# Designing a nanobody against the energy transducer TonB

Target, the energy transducer TonB from Sphingomonadales: MAFNLTPGLRRRPDRPAAAPYGPPAPPSSAPGDSERVGTAPNGEPLYAAQWYEEPRAEMLRSYLSTARGPGWGLIACRTAPDFRVEDCVPLDEYPQGSQINRSVLAAAWEFRVRPPRRGGESLVGAWVRIRIDYDLRRQP

Starting nanobody, numbered sequentially along the chain: QLQLVESGGGLVQAGGSMRLSCAASGSSSSDLSGWHRQAPGKQRELVAAILDGKTIYDDSVKGRFTISRDNTKNTVYLQMNSLKVEDTAVYYCARPESLSSARRYWGQGTQVTVSS

Co-folded model of the target and the binder:
């Protein structure tokens, strides 16, 4: 079973030989600054997330096993001290009704993401978009 | 306003059992509840969660701990069996108002100490 843990971006399928999970670094539109990808529930900017520490694959698999994959889930969360996220809300999921987003929301208290950066400043309390791909491709 | 109160912690010998309770007061319709723990000098980590009747466990506690929920008492339990010294930690319960709610609530924690 392979997972793509790329916060904030949709990811093409990937077939590494031994380690099919772990997020790539998210893209940035400027050095050091976070990419704005939308609008948060409170009307503030929503930024692409960057992992401080990626969630353990076995833990994330346990959450995702409660959903119907393959597919993806997309949530928005407010960043908090110690790289935590709070106040997460669903944004979208594919397939519709898969409950992948429910699993991602449930796992979110495990997530450790960097607060968004703007002008070189870390903005604790600003909002991030997190994407989790649930890919059932067989691992070699 | 949701308030969570943990109880049931204390001192127990290794190999023993203990049951933690997390009573919720206030309105909540969440189908997610969880137990986390924080050992001295370590980050808070998930122990167990229950989502829509399905249980999720950290590998370190599988087969020894059981999470359950009694909706009539608005209470979530963690049954801990075959306790080990490394299970020593402050245990916190957590739950949101709902999965689509912006608010998640945490209890103040209950100490579990496992002596050899």
């Amino acid at each position: 079973m392979a997972f793509n843990l790329t916060p904030g971006l949709r990811r093409r399928p990937d077939r590494p030989a031994a380690a099919p999970y772990g997020p790539p670094a998210p893209p940035s539109s400027a050095p050091g600054d976070s990419e704005r990808v939308g609008t948060a529930p409170n009307g503030e900017p929503l930024y692409a997330a960057q992992w401080y520490e990626e969630p353990r694959a076995e833990m994330l698999r346990s959450y995702l096993s409660t959903a119907r994959g393959p597919g993806w889930g997309l949530i928005a969360c407010r960043t908090a001290p110690d790289f935590r996220v709070e106040d997460c809300v669903p944004l979208d999921e594919y397939p519709q009704g898969s409950q992948i987003n429910r699993s991602v929301l449930a796992a979110a208290w495990e997530f450790r993401v960097r607060p968004p950066r703007r002008g070189g400043e870390s903005l604790v309390g600003a909002w991030v978009r997190i994407r989790i791909d649930y890919d059932l491709r067989r691992q070699p | 306003q949701l308030q969570l109160v943990e109880s049931g912690g204390g001192l127990v010998q290794a190999g023993g059992s203990m049951r933690l309770s997390c009573a919720a007061s206030g309105s909540s319709s969440s189908d997610l509840s969880g137990w986390h723990r924080q050992a001295p000098g370590k980050q808070r980590e998930l122990v167990a969660a229950i989502l829509d009747g399905k249980t999720i466990y950290d590998d370190s506690v599988k087969g020894r701990f059981t999470i359950s929920r009694d909706n009539t008492k608005n209470t979530v339990y963690l049954q801990m069996n075959s306790l080990k010294v490394e299970d020593t930690a402050v245990y916190y319960c957590a739950r949101p108002e709902s999965l689509s709610s912006a608010r998640r609530y945490w209890g103040q924690g209950t100490q579990v100490t496992v002596s050899s």

All structures and outcomes here are computed, not measured, with the effects of swaps inferred from how a model rates the interface.

## Step 1: I56L/D58L

Would you estimate that I56L/D58L strengthens, weakens or preserves binding? It weakens binding greatly, by the model's estimate.

In the starting nanobody's CDR2, I56 rests against target S62 and Y63, while D58 forms a salt bridge with target R56. The swaps reshape one side chain and remove the other's charge. The variant cannot be placed reliably, so the cause is unclear. The starting design remains the current lead.

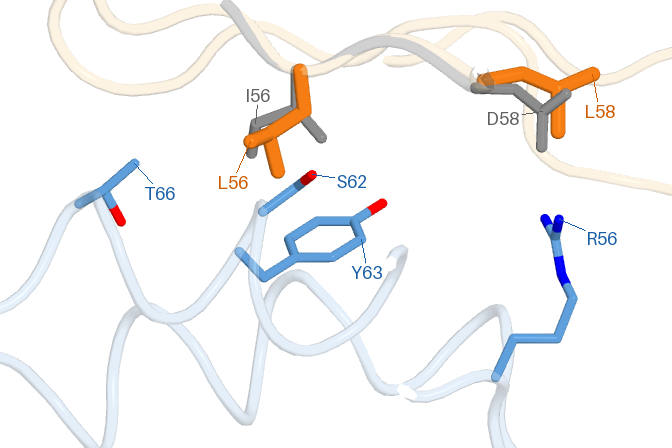
I56L/D58L laid onto the earlier design's pose, with old side chains gray, new ones orange, and target R56, S62, Y63 and T66 blue. The close-ups each come from a single predicted structure, whose polar contacts are dashed; some don't hold up in repeat predictions, and the text doesn't count them.

## Step 2: G34F/A49W

Which way does predicted affinity move with G34F/A49W? Sharply downward.

Binder G34 in CDR1 and A49 in CDR2 both graze target W109, and A49 also brushes target Y63. Two large rings may overcrowd the space these tiny residues occupy, although there is no trustworthy model of the new complex to confirm it. Neither swap is kept.

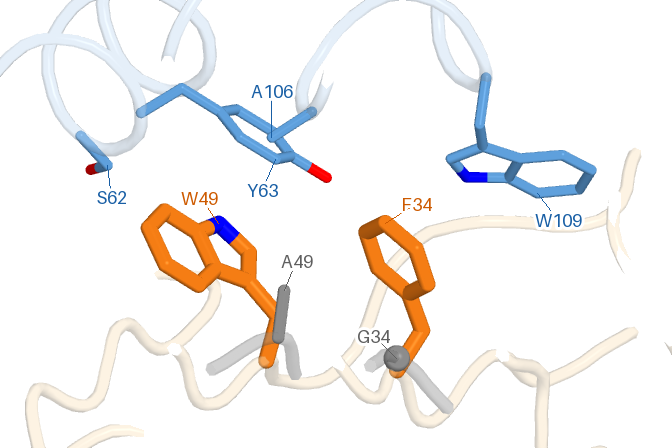
G34F/A49W beside target S62, Y63, A106 and W109.

## Step 3: I56H/D58E/L99I

Does I56H/D58E/L99I make the association less stable? Yes, it is predicted to become far less stable.

Histidine puts a polar ring where binder I56 meets target S62 and Y63. Glutamate lengthens the acid that pairs with target R56, and isoleucine moves the branch of a CDR3 residue lying against target R102. With the binding arrangement unresolved, none can be singled out, and the current lead stands.

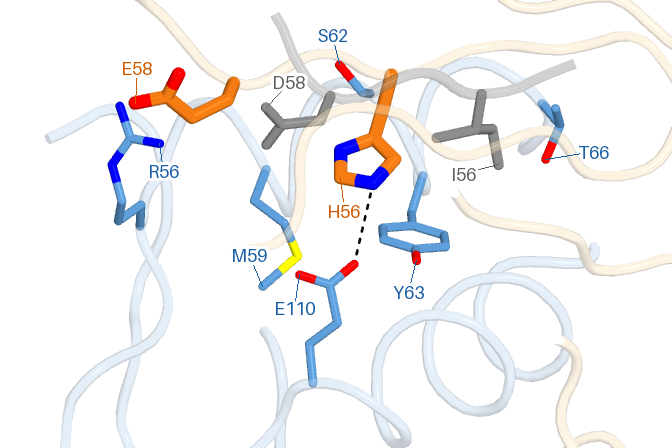
I56H and D58E near target R56, S62, Y63 and E110.

## Step 4: D31L/L32Y

Does D31L/L32Y leave affinity intact? Yes, predicted affinity is about the same.

In CDR1, D31L trades a salt bridge with target R102 for packing against the same residue. Binder Y32 keeps the leucine's contacts with target A106 and W109, and also reaches target Y63 with packing and a hydrogen bond. The gain may offset the loss, or both may matter little. The starting design stays in place.

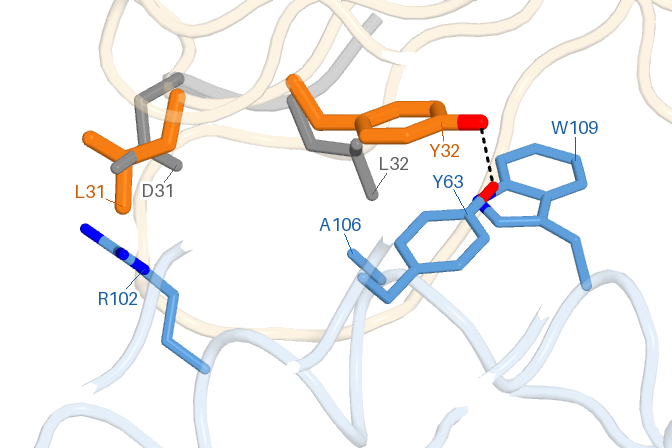
D31L/L32Y with target Y63, R102, A106 and W109.

## Step 5: L51R/L99Q/A102H

Is L51R/L99Q/A102H likely to hurt the interaction? Yes, it is predicted to hurt badly.

Binder L51 and L99 both lie against target R102, and binder A102 makes a backbone hydrogen bond with target D87. The swaps make all three positions more polar and put a positive charge near the target arginine. Repulsion and lost packing are plausible, but no dependable complex emerges to show them. The variant is dropped.

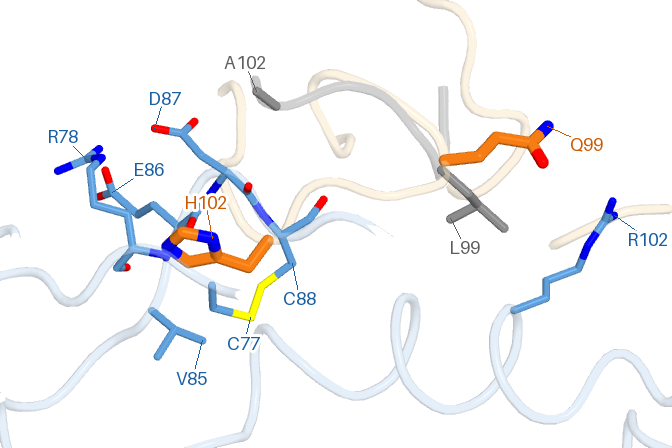
A102H and L99Q laid onto the earlier design's pose, near target D87, C88 and R102.

## Step 6: S33M/L51F

What is your best estimate: does S33M/L51F strengthen, weaken or preserve binding? It strengthens binding greatly, according to the prediction.

Where binder L51 packs against target R102 alone, F51 spreads across target Y63, T66, R102, S103 and A106. The broad ring seems well suited to bridging these two helical stretches. Binder M33, like the serine before it, only skims target W109, so the contacts point to F51, though the swaps are not tested separately.

Nearby, binder D52 gains contact with target T66, and binder K54 hydrogen-bonds to target S65. Binder L46 loses target Y63, and binder D58 loses its salt bridge to target R56. Both swaps are carried forward into the new current lead.

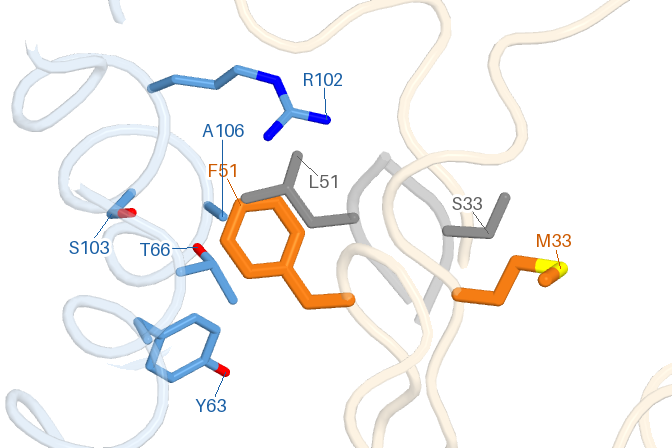
S33M/L51F with target Y63, T66, R102, S103 and A106.

## Step 7: I56V/A102L

In which direction does I56V/A102L move affinity? Downward, in the model.

Binder V56 still meets target S62 and Y63. Binder L102 exchanges alanine's contact with target D87 for packing on target C88 and L105, and binder R104 gains contact with target W109. However, binder K54 loses its bond to target S65, and binder S100 its packing on target P90. The shorter valine may support CDR2 less well, but either swap could be responsible. The current lead is unchanged.

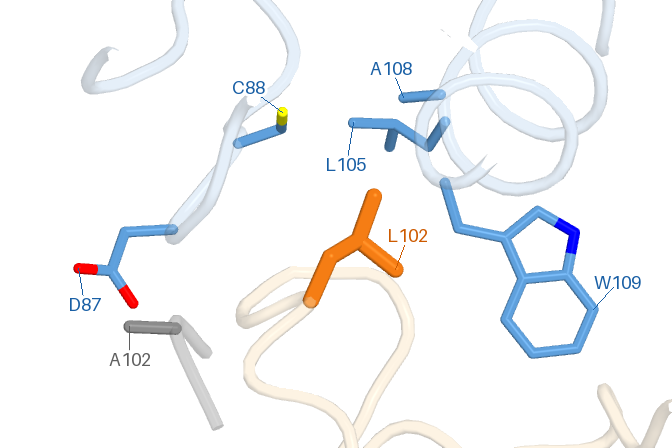
A102L, with the old binder laid onto the new pose, beside target D87, C88 and L105.

## Step 8: D52K/A102H

Is the association less stable with D52K/A102H? Yes, its predicted stability falls.

Binder D52 forms a salt bridge with target R102. Lysine keeps the contact with target T66 and adds a hydrogen bond to target Q99, but brings like charges together at R102, a probable penalty. Binder H102 only brushes target D87, C88 and V89, and binder K54 loses its bond to target S65. Both swaps are set aside.

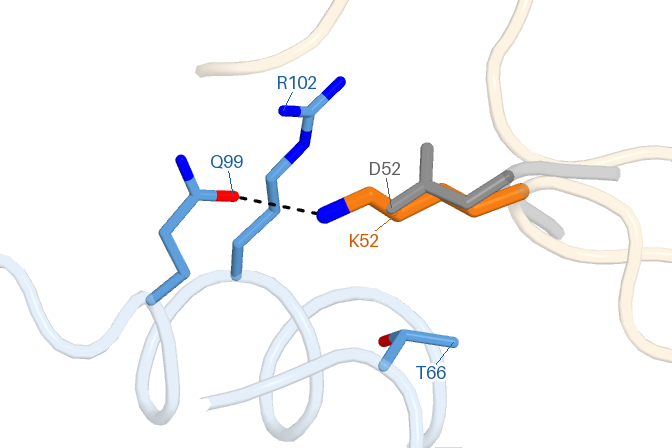
D52K beside target T66, Q99 and R102.

## Step 9: T55P/A102L/R104Y

Does T55P/A102L/R104Y leave affinity where it is? No, predicted affinity increases.

Binder L102 packs against target C88 and L105, and its backbone now hydrogen-bonds to the target strand at D87 and C88, where the current lead's alanine just rests on D87. R104Y gives up a hydrogen bond to the backbone of target L105 and sets an aromatic ring against target W109. Binder position 55 makes no lasting contact before or after.

Binder Q43, D52 and A94 lose contacts with target R112, T66 and W109, respectively, but a better-seated CDR3 may outweigh that. Since A102L also appears in step 7, its accompanying swaps evidently matter. All three swaps join the current lead.

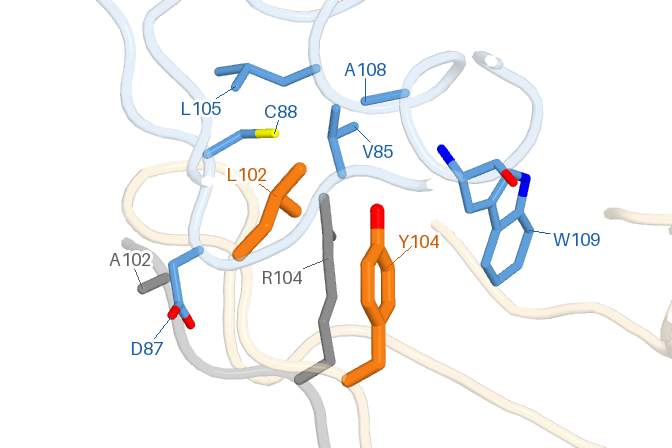
A102L and R104Y with target D87, C88, L105 and W109.

## Step 10: L99I/Y104S

Would you expect L99I/Y104S to hurt the interaction? Yes, the predicted harm is large.

Binder I99 shifts from target R102 toward L105 while keeping A106. Binder S104 hydrogen-bonds to target W109 but lacks tyrosine's packing surface. Binder L102 also loses its backbone bonds to the target strand, and the salt bridge with target R56 passes from binder D59 to D58. CDR3 appears to settle less favorably, even though its A94 and P96 now reach target W109. The current lead holds.

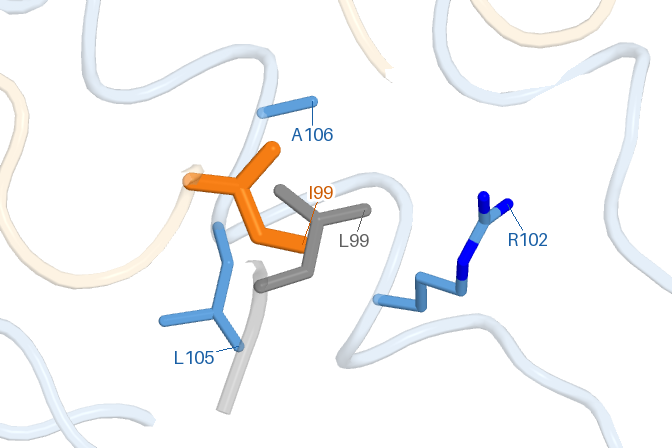
L99I beside target R102, L105 and A106.

## Step 11: L32W/D58M/L102T

Does L32W/D58M/L102T strengthen, weaken or preserve binding, in your estimate? It weakens it severely, by the computed estimate.

Tryptophan may be too bulky where binder L32 meets target A106 and W109. Small, polar threonine may suit target C88 and L105 less well than binder L102 does. Binder D58 has no stable contact to lose. These remain guesses because the variant finds no convincing placement, and it is not kept.

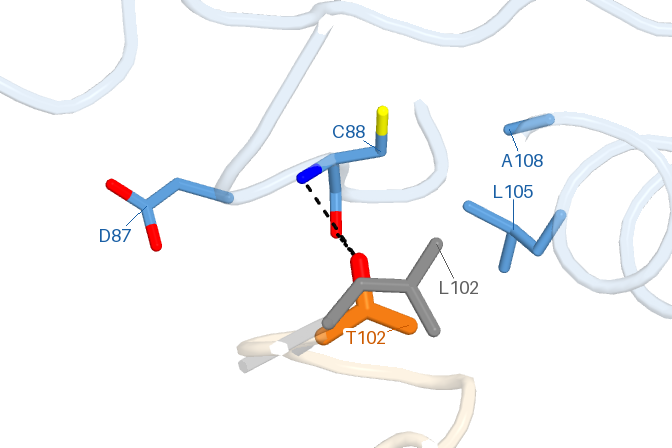
L102T near target D87, C88, L105 and A108.

## Step 12: D52G/L102I

Where does affinity go with D52G/L102I? Downward, as predicted by the model.

Binder I102 reproduces leucine's backbone bonds to target D87 and C88 and its packing on C88 and L105. Glycine at binder position 52, however, removes a salt bridge with target R102, and binder D31 stops packing against that arginine. A looser hold on the arginine is the likelier explanation. Neither swap goes forward.

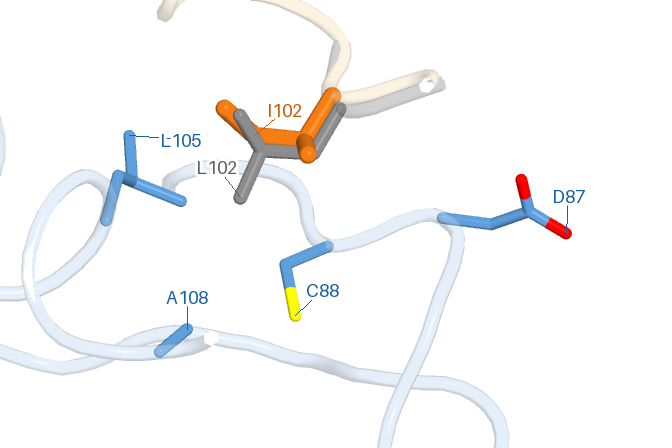
L102I with target D87, C88, L105 and A108.

## Step 13: F51L/L102G/Y104A

Does F51L/L102G/Y104A destabilize the association? Yes, the modelled association is much less stable.

All three side chains shrink. Of phenylalanine's target partners Y63, R102, S103 and A106, binder L51 keeps only A106. Binder G102 hardly reaches the target strand and loses the backbone bonds, while binder A104 merely grazes target W109. Thinner packing at all three sites probably adds up, and the current lead is retained.

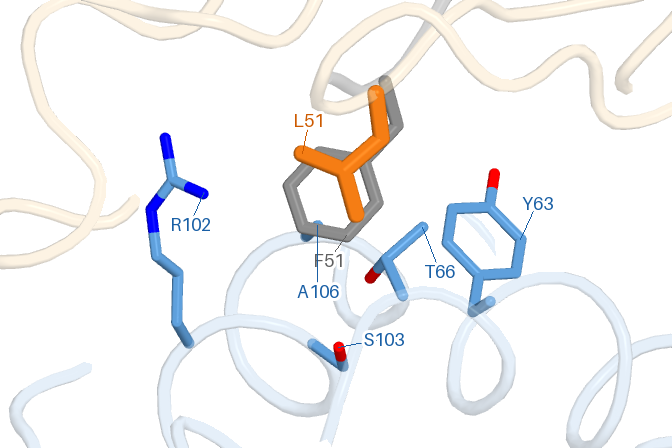
F51L among target Y63, T66, R102, S103 and A106.

## Step 14: F51H/I56V

Is affinity intact after F51H/I56V? No, predicted affinity drops steeply.

Binder H51 keeps target Y63 and A106 but loses R102 and S103, and binder D31 also stops packing on target R102. Binder V56 retains isoleucine's partners, target S62 and Y63. A smaller, more polar ring seems a poor substitute for phenylalanine, though valine, also present in step 7, may share the blame. The variant is discarded.

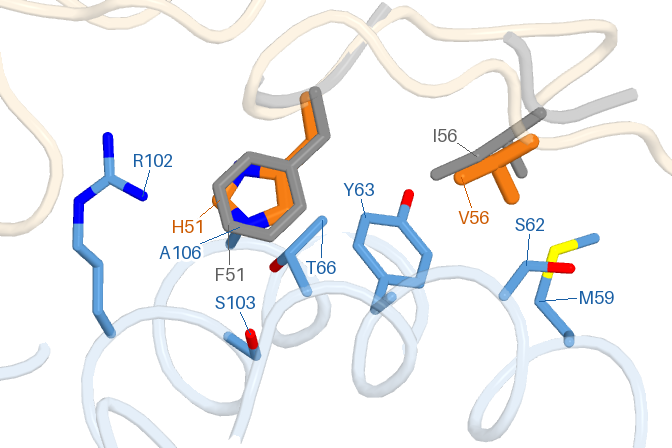
F51H/I56V with target S62, Y63, R102, S103 and A106.

## Step 15: F51I/I56V

Could you say whether F51I/I56V is likely to hurt the interaction? Yes, it is expected to hurt a great deal.

Branched isoleucine lacks the flat face that binder F51 presents to target Y63, R102, S103 and A106. That may explain the result, but valine again shortens the side chain facing target S62 and Y63, and the complex is too uncertain for its contacts to be read. The current lead stays.

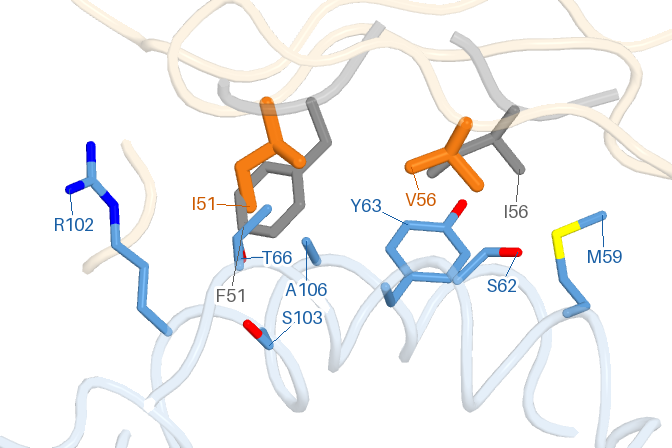
F51I/I56V near target S62, Y63, R102, S103 and A106.

## Step 16: D58G/S100P/L102M

By your estimate, is binding strengthened, weakened or preserved with D58G/S100P/L102M? Roughly preserved, by the model's estimate.

Binder position 58 has no persistent contact either way, and position 100 only skims the target around V89. Binder M102 keeps the backbone bond to target C88 and packing on L105, but loses the D87 bond and C88 packing. Binder L99 loses target A106, while binder Q43 and A94 regain target R112 and W109, perhaps compensating. The current lead is not replaced.

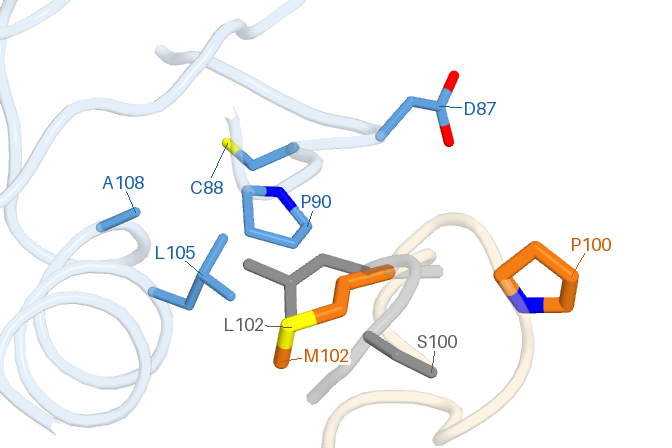
L102M and S100P beside target D87, C88, P90 and L105.

## Step 17: F51M/S101F/Y104I

Which direction does predicted affinity take with F51M/S101F/Y104I? Downward.

Binder M51 holds target R102 and A106 but lets go of Y63 and S103. Binder D31 loses its salt bridge and packing with target R102, and binder K54 its bond to target S65. Binder F101 remains peripheral, and I104 still meets target W109. The losses around position 51 offer the most visible explanation, though the missing tyrosine ring may count too. None is kept.

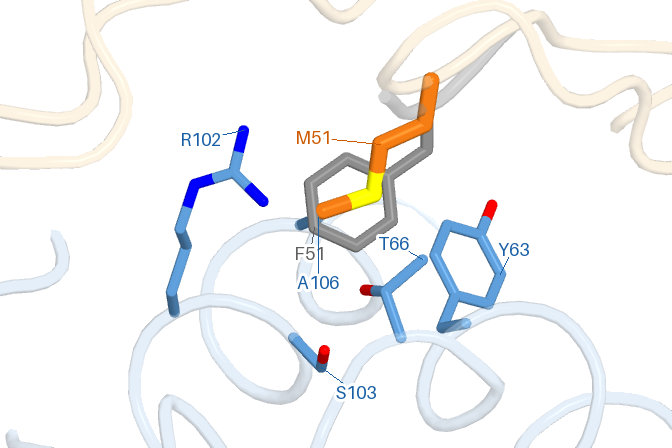
F51M with target Y63, T66, R102, S103 and A106.

## Step 18: D31F/Y104W

Does D31F/Y104W make the complex less stable? Yes, it is computed to be less stable.

Binder F31 still lies against target R102 but cannot form aspartate's salt bridge. Binder W104 packs on target W109 as tyrosine does, while binder L99 loses target A106. Binder K54 gains a bond to the backbone of target S62, and binder D58 a salt bridge with target R56. Step 4 loses the D31 salt bridge at no net cost, so the contacts do not fully explain this decline. Both swaps are left out.

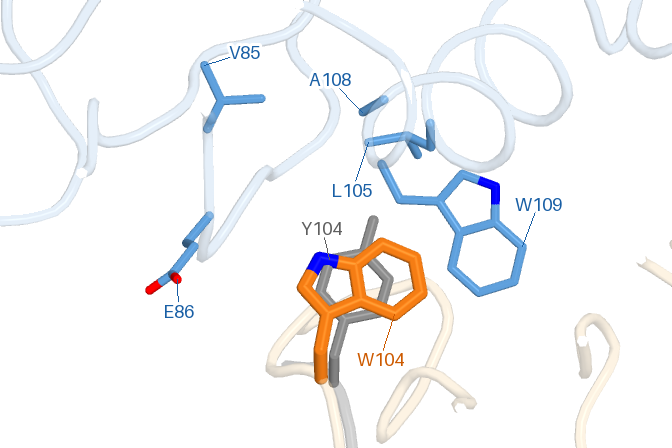
Y104W near target V85, L105, A108 and W109.

## What the target wants from a binder

The best design overall comes from step 9 and carries S33M/L51F/T55P/A102L/R104Y. Its predicted binding is far better than the starting nanobody's, and its interface is modelled with moderate confidence.

Final nanobody: QLQLVESGGGLVQAGGSMRLSCAASGSSSSDLMGWHRQAPGKQRELVAAIFDGKPIYDDSVKGRFTISRDNTKNTVYLQMNSLKVEDTAVYYCARPESLSSLRYYWGQGTQVTVSS

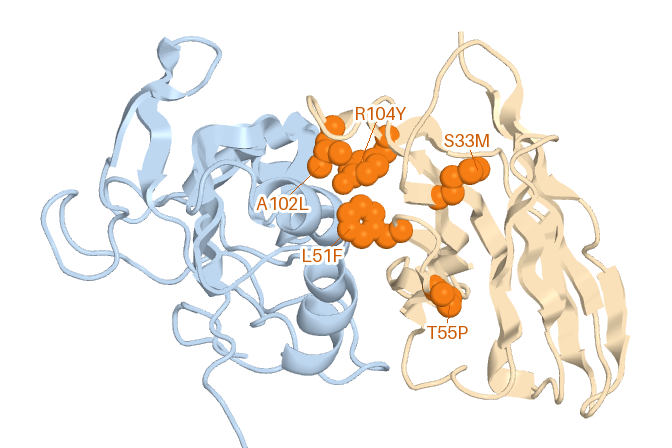
The whole final complex, with the target pale blue, the binder pale orange, and side chains that differ from the start as orange spheres.

No swap is tested alone, so each preference is an inference. The predictions most consistently favor phenylalanine at binder position 51, spanning target Y63, R102, S103 and A106. In CDR3 they favor leucine at 102, with methionine apparently tolerated, to pack on target L105 while the backbone pairs with the target strand. Tyrosine is favored at binder 104, where it joins binder L32, H36 and L46 around target W109.

Around this core, the predictions favor an acid at binder 52 to pair with target R102, supported by binder D31 and L99, and isoleucine at binder 56 against target S62 and Y63. Binder positions 58 and 100 appear more forgiving in the final design.

The predictions disfavor smaller or polar replacements for binder F51, positive charges facing target R102, small or polar side chains at binder 102, small ones at 104, and bulky rings introduced together at binder 34 and 49.